Scientist: The target is a Cyanovirin-N domain-containing protein from Aspergillus: MYWPLLVFSSLLVAFAASQSNDTIAAKRGVSAFPGERKYMLDQCHGLEIMGARAQRGQTRPPSQSLAFDCKNPDKKGQVQTGALCLNKCLGWNERTHQFTAQKSGYGLAEWNGNCWDCRFERKEKGDNLFCYCANVPEPKPHRDFATAINMGLRTFNLDGVVELGNGGVLRCHGEYGLC

The starting design is a 66-residue minibinder: MSEEELEREEEAERELEELLAEIYSEVESEEFLAEVRESLAEMRGKLYVDPLFIIRRMYKRYLAEQ

Folding the sequences together gives this model.
């Protein structure tokens, strides 16, 4: 009373599920073959960082948010305007000096990454955040910026972290709204 | 807060009031006006908010849809 086919069937199902997850992520993150849906936030436009500009003499990084205009899946023809606080989406790893995906991790804050001049850029590999962060191993002068703080560039892929939610509002880890 | 920062905040408040006055006088869409009021209510009491930035984007979107 032995069923080797059942064992193979279970292995095949688990293997296929793992492969489809990687295939979906690869299709979205590495868009070498463009199609109708190239980006996860393809129902949104005007994606940019609100509040990135620092004033002269400012010593704490501004609170920065991803501004959006997204089609509302709950109201046909309606476009929802808003912004998502980045500190609600990201944390900071003190050992690697990198952003992490973390609910209300305050990764940009002065006591974490201490991150300034963030930009949103839609690349072939997905939607990315670029910030200049002071809490890095080898920070360099950033003379074009309003502060004299030495910083290093940090990049974070927002794919799979920032999602279009109910009401046409961007969310991360279930969080939404302004800082 | 420096004198310069206070002046910038006061100017932003004036610009927001002017923008809202234009919206309330020019826009007839009750749906859009409700959206503006809801957005302002959501921003009330929040730290590090920029109501002028948000309302300006909403109005630009509305005008583009006309």
């Amino acid at each position: 009373m032995y069923w080797p086919l059942l064992v193979f069937s279970s292995l095949l199902v688990a293997f296929a599920a793992s492969q489809s997850n990687d295939t979906i992520a690869a299709k979205r993150g590495v868009s070498a073959f463009p199609g109708e849906r190239k980006y996860m936030l393809d129902q949104c436009h005007g994606l940019e960082i609100m509040g990135a500009r620092a004033q002269r003499g400012q010593t704490r990084p501004p609170s920065q948010s991803l501004a959006f205009d997204c089609k509302n899946p709950d109201k046909k023809g309606q476009v929802q305007t808003g912004a998502l606080c980045l500190n609600k989406c990201l944390g900071w790893n003190e050992r690697t000096h990198q952003f992490t995906a973390q609910k209300s991790g305050y990764g940009l804050a002065e006591w974490n990454g201490n991150c300034w001049d963030c930009r949103f850029e839609r690349k072939e590999k997905g939607d990315n955040l670029f910030c200049y962060c002071a809490n890095v191993p080898e920070p360099k002068p950033h003379r074009d910026f309003a502060t004299a703080i030495n910083m290093g560039l940090r990049t974070f892929n927002l794919d799979g972290v920032v999602e279009l939610g109910n009401g046409g509002v961007l969310r991360c880890h279930g969080e939404y709204g302004l800082c | 807060m420096s004198e310069e920062e206070l002046e910038r905040e006061e100017e932003a408040e004036r610009e927001l009031e002017e923008l809202l006055a234009e919206i309330y006088s020019e826009v007839e869409s009750e749906e859009f006006l409700a959206e503006v009021r809801e957005s302002l209510a959501e921003m009330r009491g929040k730290l590090y908010v920029d109501p002028l930035f948000i309302i300006r984007r909403m109005y630009k979107r509305y005008l583009a849809e006309q």

Where do they meet?

Colleague: Every structure and outcome here is a model's prediction, with no experiment behind it. The binder lays its third helix across the target's strands. Its F53 and I54 cover target M50, while its R57 forms salt bridges with target E48 and D69. Binder M58 rests on target T81, and binder R61 hydrogen bonds to that threonine and the backbone of target V79. From helix 2, M43 reaches L178 in a target loop.

Scientist: The first round is E5D/V36I. Is that a stronger or weaker binder than the start?

Colleague: Stronger, by prediction. In helix 1, E5 only grazes target Q55, whereas the shorter aspartate settles against it and hydrogen bonds to the backbone of target R56. Position 36, in helix 2, has no lasting target contact with either side chain, though isoleucine might help the binder's own packing. Either edit could be responsible, and both go into the current lead.

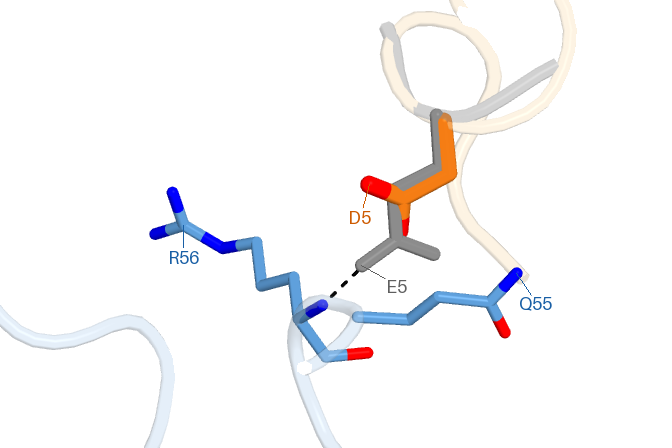
E5D near target Q55 and R56, with the old side chain gray, the new one orange and target residues blue. These views use one predicted model apiece and draw its polar contacts as dashes; the discussion ignores those that don't recur across predictions.

Scientist: Is binding lost with E13R/F53Y?

Colleague: Yes, predicted binding declines. Position 13, in helix 1, makes no regular contact before or after. Tyrosine at 53 keeps the ring against target M50 and A67 and hydrogen bonds to target E48, but the binder adopts a different pose. The local contacts don't explain the decline, and neither edit is kept.

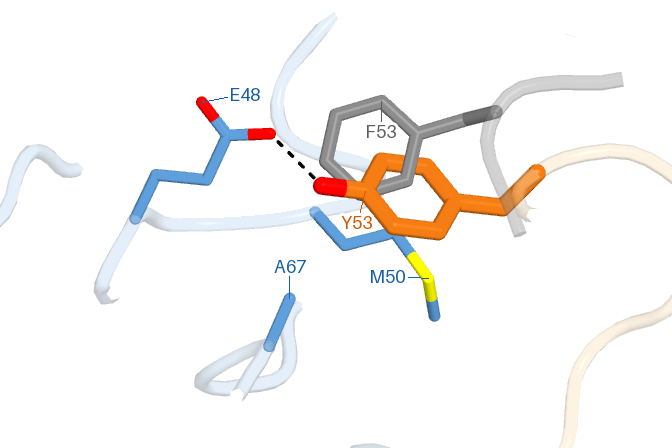
F53Y with target E48, M50 and A67.

Scientist: Would E38K/F53Y be preferred over the current lead?

Colleague: No, the lead is expected to bind far better. E38K reverses a charge in helix 2 at a position with no stable target contact, and F53Y adds a hydroxyl to the ring lying on target E48, M50 and A67. The variant can't be placed reliably, so the cause stays open.

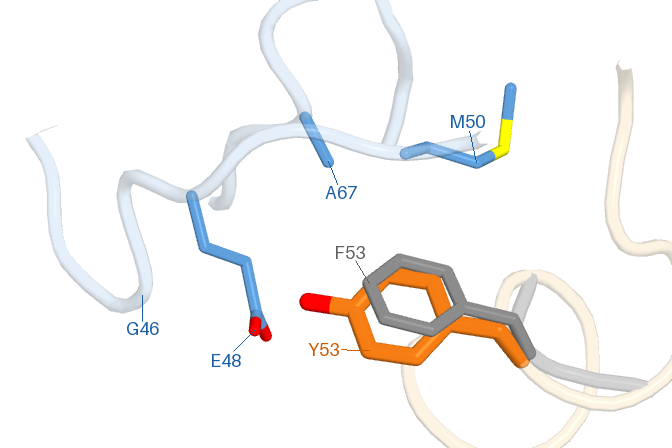
F53Y overlaid on the lead's pose, with target G46, E48, M50 and A67.

Scientist: If E13R/P51I were made, would binding suffer?

Colleague: No, modelled binding would improve greatly. Neither position holds a contact with the target, before or after. Elsewhere, binder R8 replaces D5 against target Q55, binder D50 gains packing on target L178, and binder K46 approaches the like charge of target K88. Binder E31 loses a salt bridge to target K75, and binder Y48 leaves target S63. Proline constrains the backbone, so replacing it early in helix 3 may let that helix seat differently, but the two edits aren't separated. Both join the current lead.

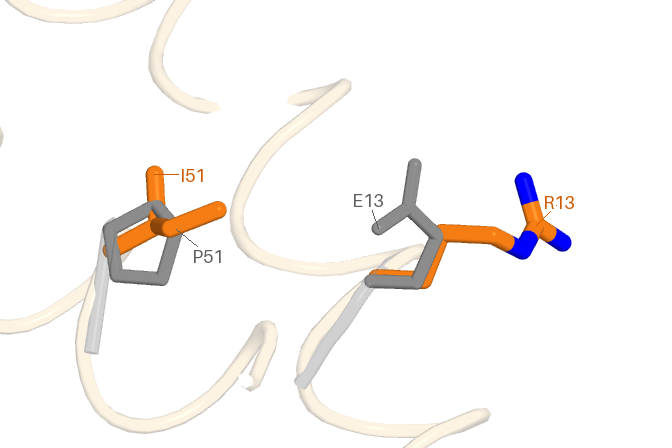
E13R and P51I, with no target residue near enough to be drawn.

Scientist: Give me a call on D50V/F53W: keep, cut, or indifferent?

Colleague: Cut; computed binding worsens sharply. In the lead, both of these helix 3 residues touch target M50, and D50 also meets target L178. The variant has no dependable pose. A branched valine or a bulky tryptophan may fit poorly there, even though the patch is hydrophobic.

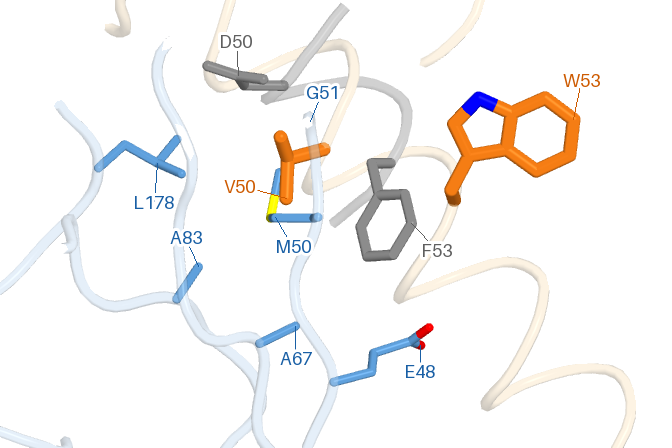
D50V/F53W overlaid on the lead's pose, with target E48, M50, A67 and L178.

Scientist: Does F53K/R57Y make a stronger or weaker binder than the lead?

Colleague: Much weaker, the prediction says. Lysine removes the ring from target M50. Tyrosine can't reproduce R57's salt bridges to target E48 and D69, and that arginine also hydrogen bonds to the target's G46 backbone and lies against its A67, F68 and T81. Either loss could matter, and no convincing complex emerges.

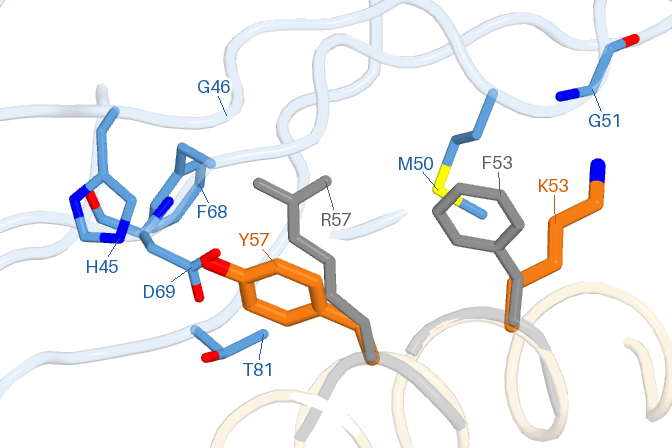
F53K/R57Y overlaid on the lead's pose, with target G46, M50, D69 and T81.

Scientist: Does F53K/I54M cost any binding?

Colleague: Yes, predicted binding falls steeply. F53 and I54 share target M50, with I54 also fitting against target G82. The variant's placement is uncertain, but I'd infer that two flexible chains, one of them charged, cover this patch less well than a ring and a branched hydrocarbon.

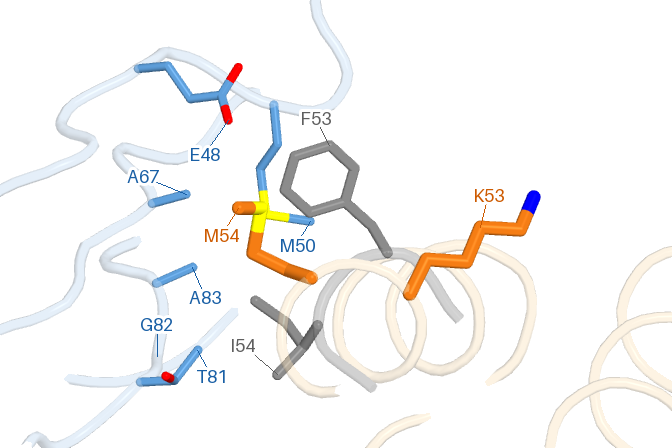
F53K/I54M overlaid on the lead's pose, with target E48, M50 and G82.

Scientist: Would S39A/F53Y be a better choice than the lead for engaging the target?

Colleague: No; they're predicted to bind about equally, so the lead stays. Position 39, in helix 2, doesn't engage the target either way. Y53 retains target M50 and adds packing on target A67 and a hydrogen bond to target E48. Tyrosine thus seems tolerable in this background, though the extra contacts bring no evident gain.

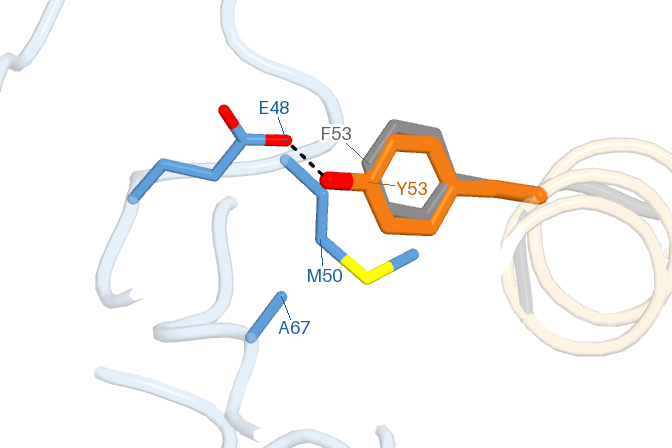
F53Y beside target E48, M50 and A67.

Scientist: Would binding suffer with M43F/M58F?

Colleague: Yes, badly, in the model. Each phenylalanine keeps its methionine's partner: target L178 for position 43 in helix 2, and target T81 for position 58 in helix 3. Binder I54 moves from target G82 to A83, and binder R8 gains a hydrogen bond to the backbone of target R56. The rigid rings may disturb a fit that pliable methionines allow.

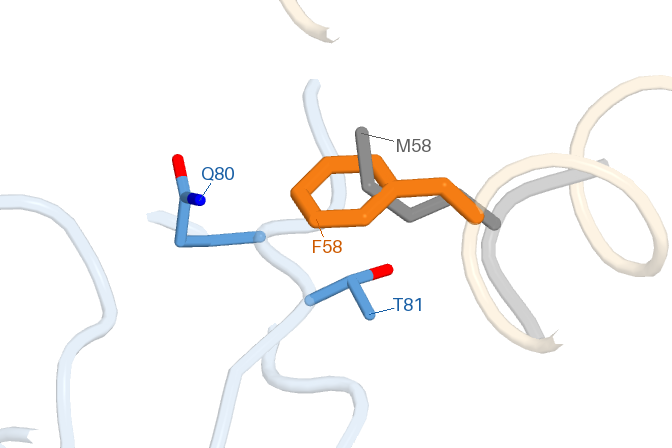
M58F with target Q80 and T81.

Scientist: Keep, cut, or indifferent on K46T/D50N?

Colleague: Cut; expected binding is far worse. K46, in the loop before helix 3, lies against target L178 and hydrogen bonds to its backbone. Threonine keeps only the packing. Asparagine at 50 holds target M50 but loses L178, and the pose shifts, with binder F53 now meeting target A67. Both edits loosen the hold on L178, which may outweigh any relief from removing a positive charge near target K88.

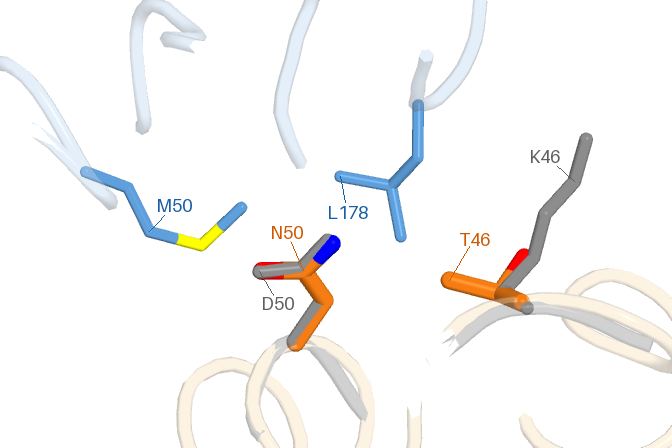
K46T/D50N with target M50 and L178.

Scientist: Is the I54G/R57I variant stronger or weaker than the lead?

Colleague: Far weaker, as computed. Glycine leaves no side chain to fill the space by target M50 and G82, and it tends to destabilize helices. Isoleucine at 57 offers no charge to target E48 and D69. Those are plausible causes, though there's no trustworthy pose to check them against.

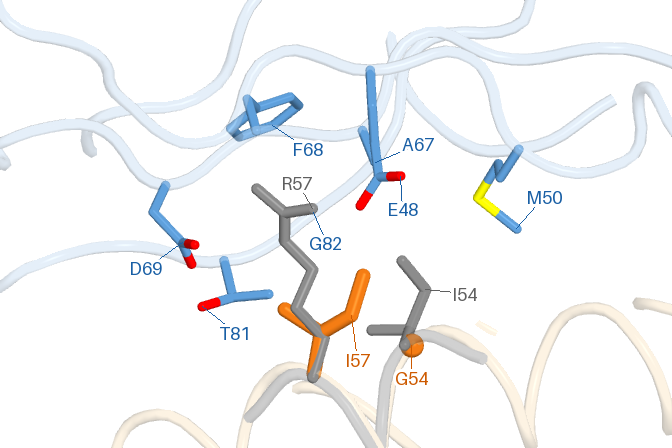
I54G/R57I overlaid on the lead's pose, with target E48, M50, D69 and G82.

Scientist: Is binding lost with E35Y/I54D?

Colleague: Yes, a large drop is predicted. In the lead, E35 of helix 2 only brushes target Q78 and V79, while I54 sits on target M50 and G82. Burying an aspartate there should be costly, so I suspect I54D. Still, the variant has no clear binding position, and the tyrosine could contribute.

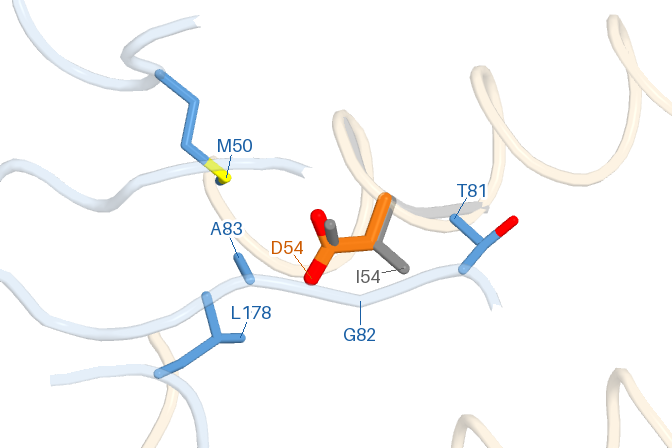
I54D overlaid on the lead's pose, with target M50, T81, G82, A83 and L178.

Scientist: Would E35K/M43Y be preferred to the lead?

Colleague: No, the lead has better modelled binding. K35 now rests against target Q78, and Y43 still meets target L178. Binder R61 gains a salt bridge to target D69 but gives up its hydrogen bond to the target's V79 backbone. That trade may be unfavorable, or a ring may suit position 43 less well than methionine.

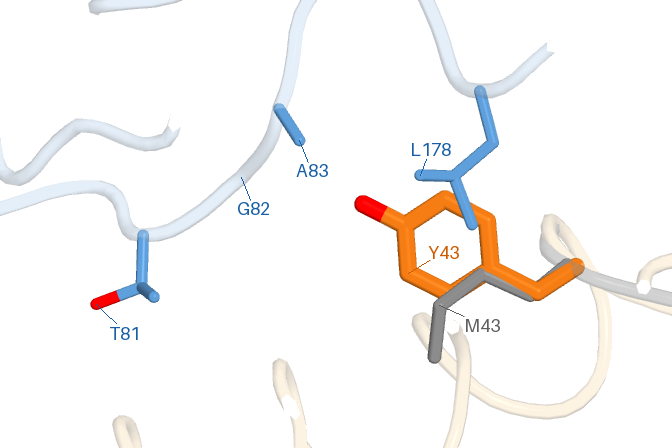
M43Y with target T81, G82, A83 and L178.

Scientist: If R8L/F53R were made, would binding suffer?

Colleague: Yes, predicted binding would suffer heavily. In helix 1, R8 lies against target Q55, whereas leucine just skims target R53. The binder's new arginine at 53 touches target M50 and forms a salt bridge with target E48, while binder R57 loses contact with target F68. Perhaps a second arginine crowds an acid that R57 already serves, but losing Q55 could matter too.

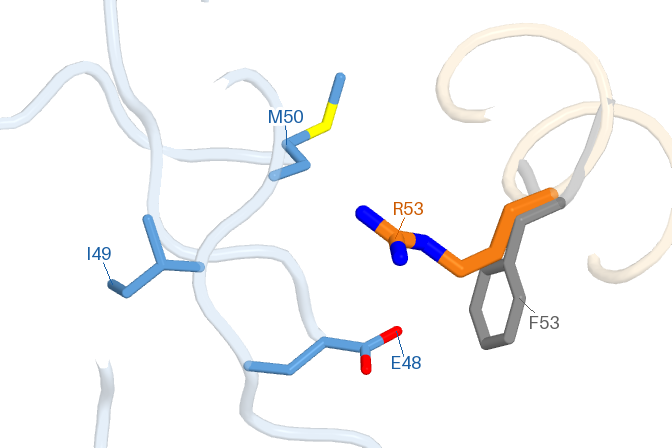
F53R with target E48, I49 and M50.

Scientist: What's your call on E42K/R57F: keep, cut, or indifferent?

Colleague: Cut; binding is computed to be much poorer. E42, in helix 2, has no persistent target contact, so suspicion falls on R57F. Phenylalanine supplies bulk but can neither pair with target E48 and D69 nor hydrogen bond to target G46. That remains an inference, since the variant's pose is unresolved.

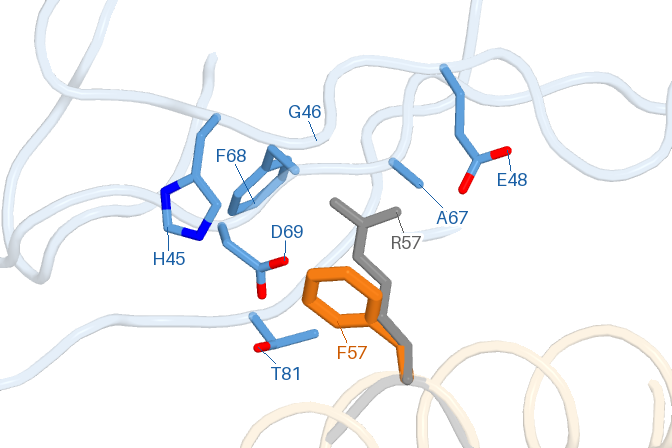
R57F overlaid on the lead's pose, with target G46, E48, F68 and D69.

Scientist: Stronger or weaker with D50M/R61K?

Colleague: Weaker by a wide margin, in the prediction. Methionine puts a longer, uncharged chain where binder D50 fits against target M50 and L178. Lysine preserves the charge at 61 in helix 3, but lacks arginine's broad head, which may be needed to bond to target V79 and T81 together. No reliable structure shows which matters more.

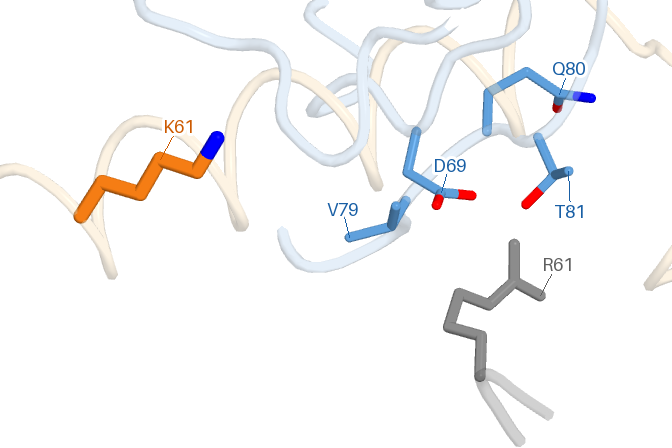
R61K overlaid on the lead's pose, with target D69, V79, Q80 and T81.

Scientist: Does K46E/F53M lose binding?

Colleague: Yes, modelled binding declines a great deal. Glutamate might seem a natural partner for target K88, but the binder sits differently, and E46 only grazes target S63, without lysine's hold on target L178. M53 touches target M50 and G51, though it may be a poor substitute for a flat ring.

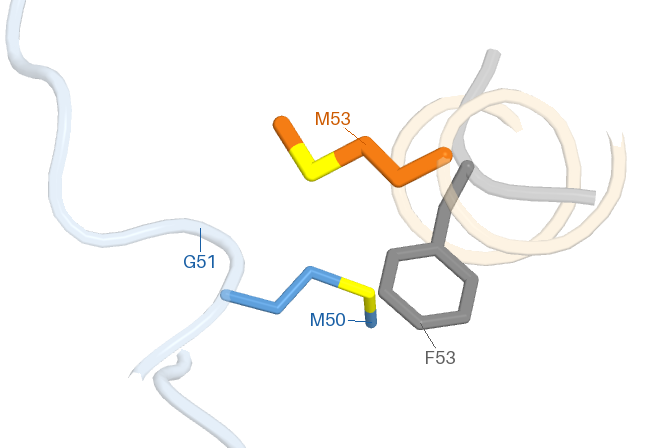
F53M with target M50 and G51.

Scientist: Would F53M/I54Y be favored over the current lead?

Colleague: No, the lead is predicted to bind much better. Y54 keeps isoleucine's partners, target M50 and G82, but M53 lies on target E48 instead of M50. The pose shifts, parting binder R8 from target Q55, binder D50 from target L178, and binder K46 from target K88. The larger residue at 54 may push the helix out of place, though the change at 53 could share the blame.

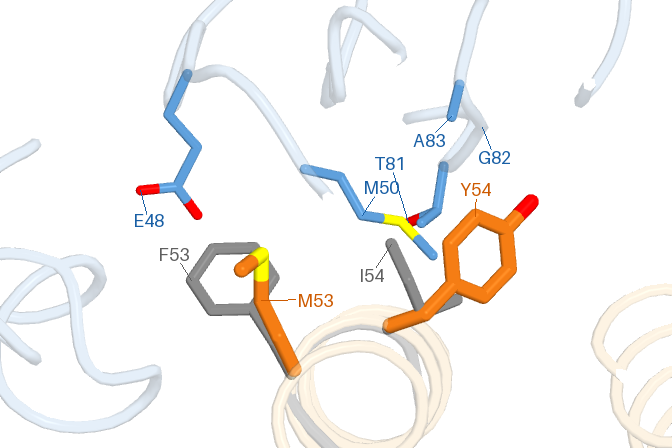
F53M/I54Y with target E48, M50, T81, G82 and A83.

Scientist: Which design comes out best overall?

Colleague: The lead from round four, carrying E5D/E13R/V36I/P51I. It is predicted to bind far better than the start, and its interface is modelled with confidence. Its sequence is: MSEEDLEREEEARRELEELLAEIYSEVESEEFLAEIRESLAEMRGKLYVDILFIIRRMYKRYLAEQ

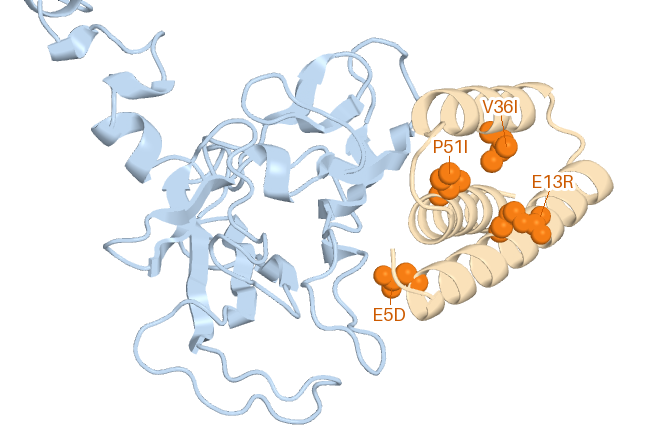
The whole final complex, with the target pale blue, the binder pale orange and side chains that differ from the start as orange spheres.

Scientist: So what does this target want from a binder?

Colleague: The predictions favor a helix that pairs a snug hydrophobic patch with two arginines. F53 and I54 cover target M50 and G82, with tyrosine tolerated at 53 in one background. R57 joins target E48, D69 and the G46 backbone, and R61 bonds to target V79 and T81. Around them, the favored residues are a flexible M58 on target T81, R8 on target Q55, and M43, K46 and a short D50 gathered at target L178.

They argue against charge or methionine at 53, a change of size or polarity at 54, rings at 43 and 58, and replacing K46, D50, R57 or R61. Because the edits come in pairs, each of those warnings is an inference. The predicted gains come from edits outside the central contacts, including the pair that removes a proline from helix 3, and they leave the core side chains in place.